User: The target is an Immunity protein 45 domain-containing protein from Capnocytophaga.

Target sequence: MNKLKINVVTLKEDEYLIRDSIRFENCSYLQLLIDYEDIATYPDFEDMLIVPSELCKSSLQTGEYLLFTCACGVADDGGWSKIKVTHSEAIVQWDFLRGKPYCFKFSKENYLKEIQIINKKSYTFIPKEIIFPEI

Starting binder: MDESDERREWRRRRRELVRRLKKLIKELKEESGSRGSREPLLKVDVDRSFSKYYVELVANSLAKNLGLKSIRVEIRR

Backbone model:
Amino acid sequence: MNKLKINVVTLKEDEYLIRDSIRFENCSYLQLLIDYEDIATYPDFEDMLIVPSELCKSSLQTGEYLLFTCACGVADDGGWSKIKVTHSEAIVQWDFLRGKPYCFKFSKENYLKEIQIINKKSYTFIPKEIIFPEI
Amino acid sequence: MDESDERREWRRRRRELVRRLKKLIKELKEESGSRGSREPLLKVDVDRSFSKYYVELVANSLAKNLGLKSIRVEIRR
Repeated sequence: MNKLKINVVTLKEDEYLIRDSIRFENCSYLQLLIDYEDIATYPDFEDMLIVPSELCKSSLQTGEYLLFTCACGVADDGGWSKIKVTHSEAIVQWDFLRGKPYCFKFSKENYLKEIQIINKKSYTFIPKEIIFPEI
Repeated sequence: MDESDERREWRRRRRELVRRLKKLIKELKEESGSRGSREPLLKVDVDRSFSKYYVELVANSLAKNLGLKSIRVEIRR
């Protein structure tokens, strides 16, 4: 069973983040740790941003969700695609549909609890706009 | 090509684009450094593997990092 941890990182006026060569200031983004490792350190997830609204939706039911996208918000930039999120009795499972070698399984309790942080405050999240992949 | 290969190729192409944009923006800054009254216009040829939206965001980020207040971007395909 994988352990999920979600942090909201808020960039203050003198702080910035660079992802996909885009500079962000005065905003918030999600940091996602799987088994205590920031997933952004994996080459397959370098420079991505997590889509907070899609992650929230993924906690409600089985479906396909654009959990990760280009820092610009356009999923086709960088080849980002939807992830299959499957809910069973006690487990939420992530399956990557386009050949990434990951399958993550979280306890439903861990998944639901961590996702609650996204709505704890009124954050100004990046990416600001989401354009879904064509297919 | 699998998604991991697509990501690696994307990063390679992005690095090349960034190098090109940095050079053009530095030249633009030198040309407009003391004038100040008009927003500089960056003209760049970029193939369709990059969305116009992506190129505009990167160019403006690089311009800000180089001390330009703002730029206009004209992308030619």

Advisor: Every structure and outcome here is a model's prediction, not an experimental result.

User: Binder Trp10, in helix 1, rests on target Asp77 and Gly78. Tighter or looser binding after Trp10Ile?

Advisor: Tighter, by prediction, so this mutant becomes the incumbent. Ile10 keeps only the Gly78 contact, but the binder shifts: its Arg7 reaches target Asp44 and Gly79, and its Arg14 pairs with target Asp77. Less bulk may let the helix settle better.

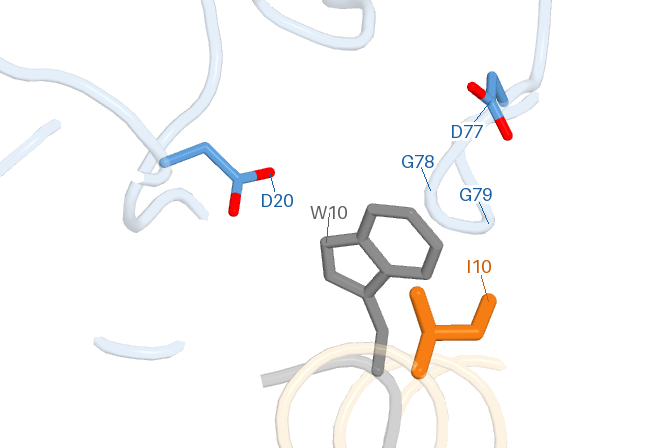
Trp10Ile by target Asp77 and Gly78, with the old side chain gray, the new orange and target residues blue. Dashes in these pictures mark polar contacts in a single prediction; the discussion ignores those that don't recur across predictions.

User: In helix 1, Glu3 touches target Ser81, Arg98 and Lys100, while Arg14 forms salt bridges with target Asp20 and Asp77. Could Glu3Gln+Arg14Lys boost affinity?

Advisor: Yes, a large boost is predicted, and both changes carry forward. Gln3 keeps only Arg98. Lys14 retains the Asp20 bridge and hydrogen-bonds to Asp77's backbone. Lysine may fit this acidic patch better, though neither change is isolated.

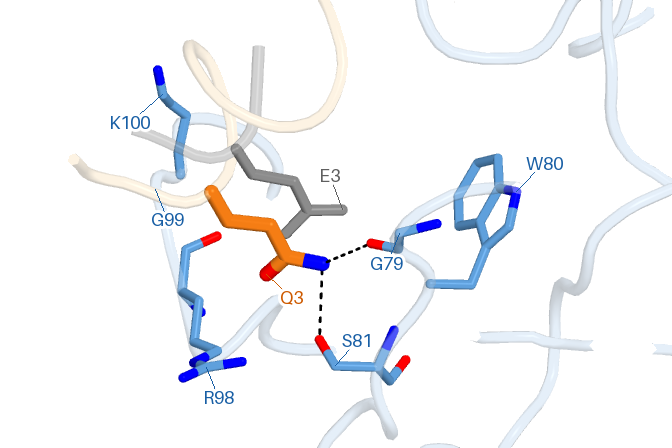
Glu3Gln near target Ser81, Arg98 and Lys100.

User: Gln3 lies against target Arg98. Suppose Gln3Thr were introduced?

Advisor: Probably little change in binding, so Gln3 stays. Thr3 keeps Arg98 and adds a hydrogen bond to target Gly99's backbone, without evident benefit.

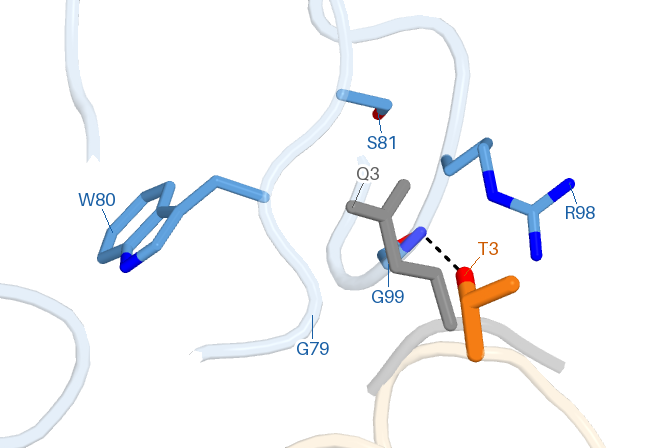
Gln3Thr near target Arg98 and Gly99.

User: Val58, in helix 2, grazes target Asp20, Ser21 and Ile22. How would Val58Ser fare against the incumbent?

Advisor: Likely far worse, with no reliable binding arrangement. Such light contacts hardly explain that; valine's nonpolar bulk may support the helix or its neighbours.

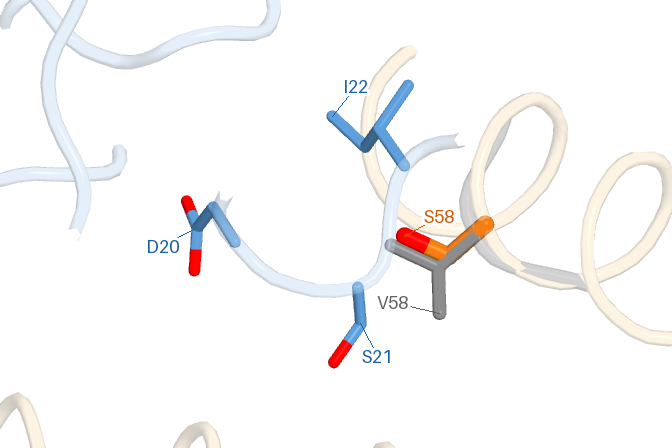
Val58Ser overlaid on the earlier pose, beside target Asp20, Ser21 and Ile22.

User: Asp2, in the opening loop, has no lasting target contact. Is Asp2His predicted to bind more strongly?

Advisor: No, it appears comparable. His2 makes no lasting contact either, and the incumbent stands.

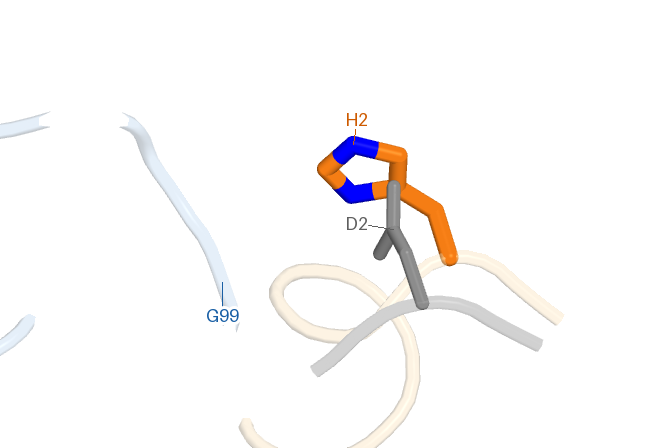
Asp2His with target Gly99.

User: Ile10 sits on target Gly78. What does Ile10Val do to complex formation?

Advisor: It is predicted to disfavour it. Val10 still meets Gly78 but, one carbon smaller, probably covers it less well. Glycine's exposed backbone seems to suit a partner between valine and tryptophan in size.

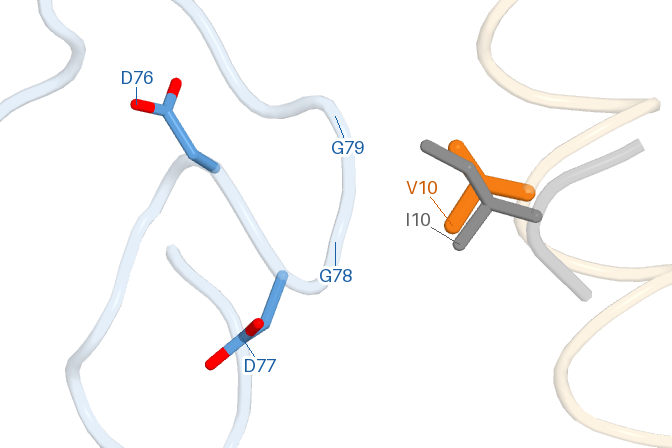
Ile10Val near target Asp77 and Gly78.

User: Arg7, in helix 1, hydrogen-bonds to the backbones of target Asp44 and Gly78, pairs with Asp47 and lies against Gly79 and Trp80. Tighter or looser after Arg7Tyr?

Advisor: Looser, the prediction says. Tyr7 holds Asp44 and Trp80 but loses the rest, while binder Arg11 trades target Asp44 for Glu46. A neutral ring apparently cannot replace arginine's charge and multiple hydrogen-bond donors.

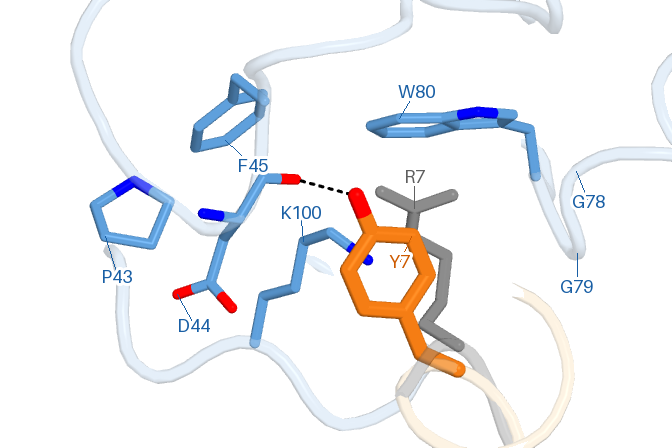
Arg7Tyr among target Asp44, Gly78 and Trp80.

User: Val18, in helix 1, brushes target Ser21. In helix 2, Ser61 contacts target Ile22 and Arg23, hydrogen-bonding to the latter's backbone, and Lys64 leans on Arg23. Could Val18Leu+Ser61Glu+Lys64Tyr raise affinity?

Advisor: No, it likely cuts binding sharply, and no dependable pose emerges. Glutamate may not fit serine's close approach to the backbone, but any of the three could contribute.

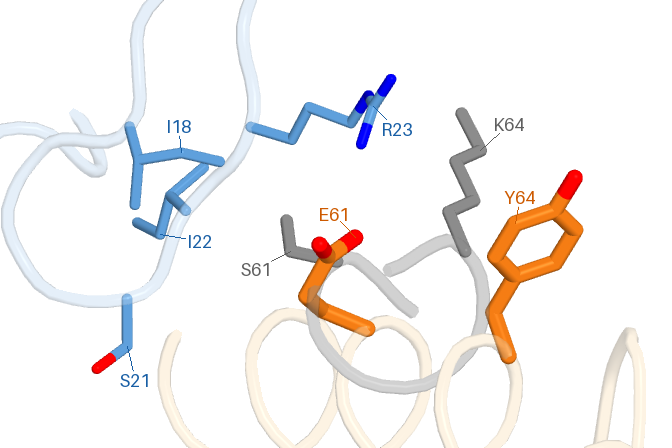
Ser61Glu and Lys64Tyr near target Ile22 and Arg23.

User: Suppose Val18, with its glancing contact to target Ser21, underwent Val18Phe alone?

Advisor: Binding would probably hold level, so Val18 stays. Phe18 rests more fully on Ser21, but a small polar residue presumably offers a ring little to bury.

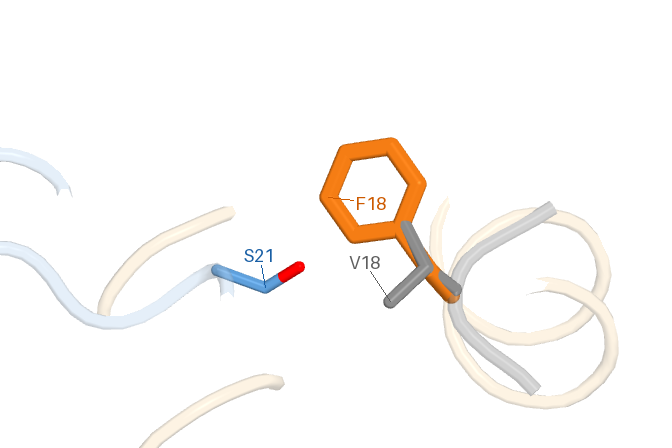
Val18Phe beside target Ser21.

User: Arg11, in helix 1, pairs with target Asp44 and touches Asp47; Phe50, in a loop, skims target Asp77. How would Arg11Tyr+Phe50Asn compare?

Advisor: Likely much worse than the incumbent. The binder shifts, Tyr11 only grazes target Asp76 and Arg98, Asn50 has no stable contact, and binder Tyr54 leaves target Cys70 and Asp77. Losing a positive charge beside aspartates is a plausible cause, though Asn50 may share responsibility.

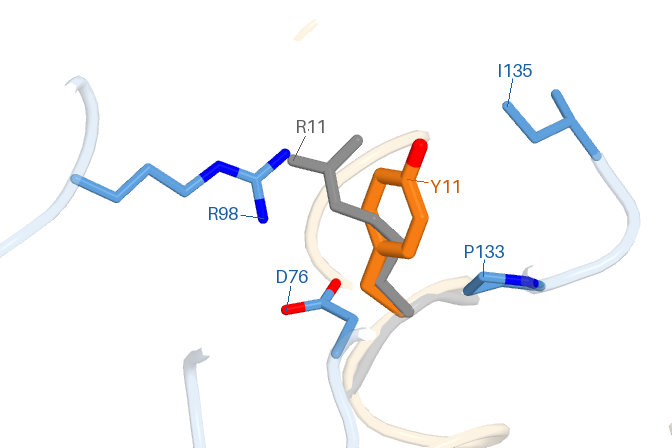
Arg11Tyr near target Asp76 and Arg98, with the old binder overlaid on the new pose.

User: Val18 and the loop's Ser49 just reach target Ser21 and Asp77, respectively; Tyr53, in helix 2, rests on target Cys72. Is Val18Thr+Ser49Tyr+Tyr53Met predicted to bind more strongly?

Advisor: No, it appears comparable and is not kept. Thr18 and Tyr49 remain marginal, Met53 brushes target Cys72, Val74 and Glu129, and binder Phe50 settles on Asp77. These positions seem tolerant, unless the effects cancel.

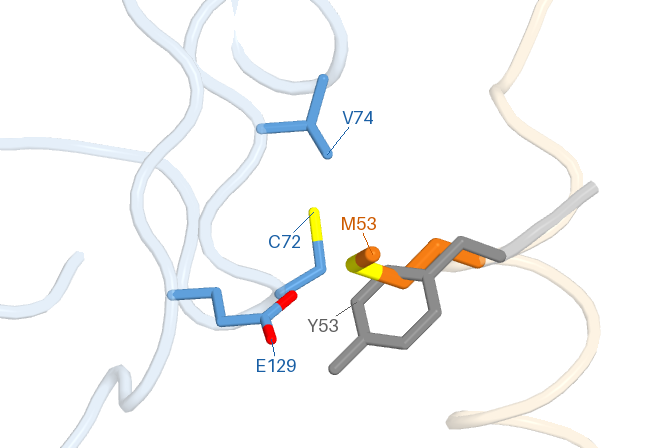
Tyr53Met near target Cys72, Val74 and Glu129.

User: Gln3 touches target Arg98. In helix 2, Tyr54 hydrogen-bonds to target Asp20 and contacts Ile22, Cys70, Cys72 and Asp77, while Leu57 covers Ile22 and Cys72. What is the forecast for Gln3Met+Tyr54Phe+Leu57Val?

Advisor: Complex formation is predicted to be strongly disfavoured, with no trustworthy pose. Removing tyrosine's hydroxyl and shortening leucine could both undermine this largely nonpolar patch, though their shares are unknown.

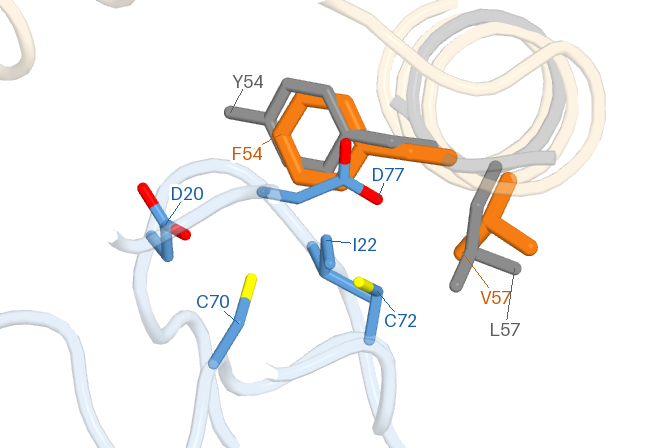
Tyr54Phe and Leu57Val overlaid on the earlier pose, near target Asp20, Ile22 and Cys72.

User: Gln3 meets target Arg98, neighbouring Ser4 skims target Gly99 and Lys100, and Ser61 holds target Ile22 and Arg23. Tighter or looser after Gln3Ser+Ser4Gly+Ser61Asp?

Advisor: Much looser, as modelled. Ser3 loses Arg98 and Gly4 stays peripheral. Asp61 keeps the backbone hydrogen bond but not the packing, and binder Lys64 and Asn65 let go of Arg23. Aspartate may unsettle that region, while glycine could weaken helix 1.

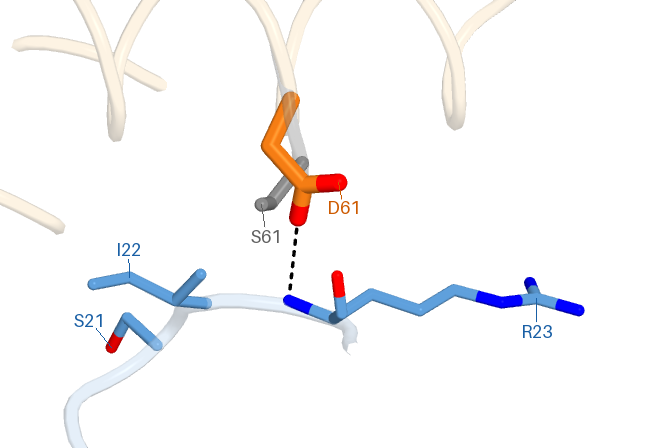
Ser61Asp by target Ile22 and Arg23.

User: Lys14 engages target Asp20 and Asp77, Val58 lightly touches target Asp20 through Ile22, and Ser61 adjoins target Ile22 and Arg23. Could Lys14Met+Val58Thr+Ser61Leu boost affinity?

Advisor: No, binding likely drops steeply, and the binder finds no convincing placement. A lost salt bridge, added polarity at 58 and crowding at 61 are all candidates.

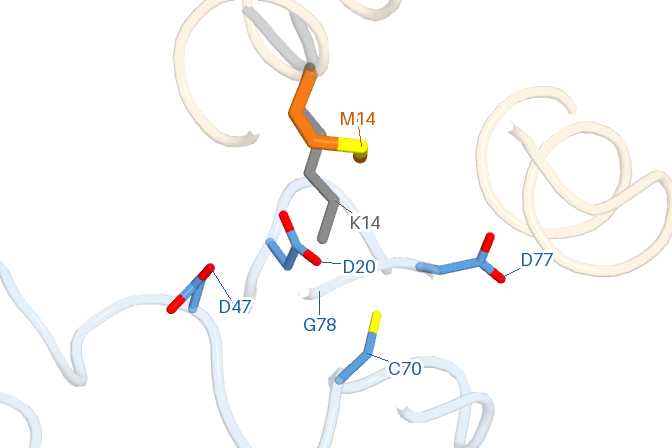
Lys14Met overlaid on the earlier pose, near target Asp20, Asp47 and Asp77.

User: Ile10 covers target Gly78, and Ser61 lies against target Ile22 and Arg23. Suppose Ile10Ser+Ser61Gly were introduced?

Advisor: Binding would probably weaken greatly; no pose is reliable. Both changes strip away contacting atoms, and shrinking position 10 fits the valine result, but neither is isolated.

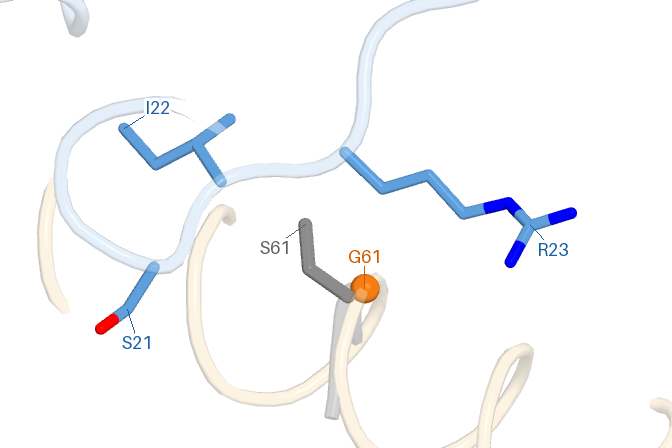
Ser61Gly overlaid on the earlier pose, by target Ile22 and Arg23.

User: Gln3 touches target Arg98, Phe50 grazes target Asp77, and Tyr53 sits on target Cys72. How would Gln3Glu+Phe50Leu+Tyr53Arg fare?

Advisor: Likely better than the incumbent, which it replaces. Glu3 regains its salt bridge to target Lys100, and Leu50 remains marginal. Arg53 pairs with target Glu129 and hydrogen-bonds to the backbones of Cys72 and Glu129. Matching charges at both sites plausibly helps, though the credit cannot be divided.

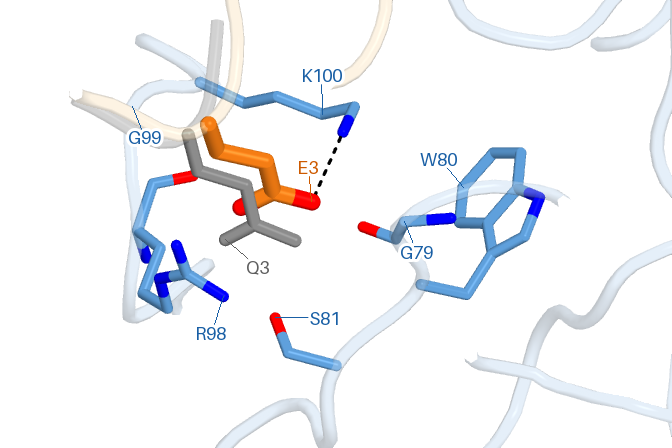
Gln3Glu near target Arg98 and Lys100.

User: Which design is best overall?

Advisor: That last mutant, predicted to bind far better than the start. It carries Trp10Ile+Arg14Lys+Phe50Leu+Tyr53Arg, with Glu3 restored.

Final binder: MDESDERREIRRRKRELVRRLKKLIKELKEESGSRGSREPLLKVDVDRSLSKRYVELVANSLAKNLGLKSIRVEIRR

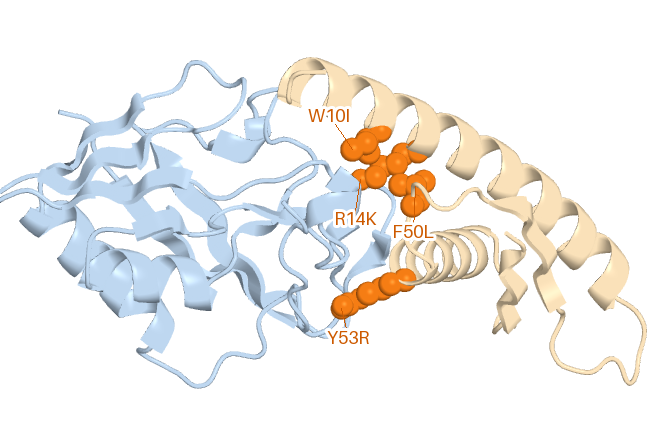
The final complex, with the target pale blue, the binder pale orange and side chains that differ from the start as orange spheres.

User: What does this target want from a binder?

Advisor: The predictions favour positive side chains on helix 1, with Arg7, Arg11 and Lys14 facing the acidic surface around target Asp20, Asp44 and Asp47. Isoleucine is the best residue tried at position 10, over target Gly78.

On helix 2, they favour keeping Tyr54 and Leu57 against target Ile22 and Cys72, nonpolar Val58, and small, polar Ser61 beside target Arg23. At the edges, Glu3 and Arg53 complement target Lys100 and Glu129. Binder positions 2 and 18 look forgiving.

Avoid tyrosine at 7, valine or tryptophan at 10, and serine at 58. Every mutant altering binder position 11, 54, 57 or 61 is also predicted to bind far worse, but each carries several changes, so those warnings are less certain.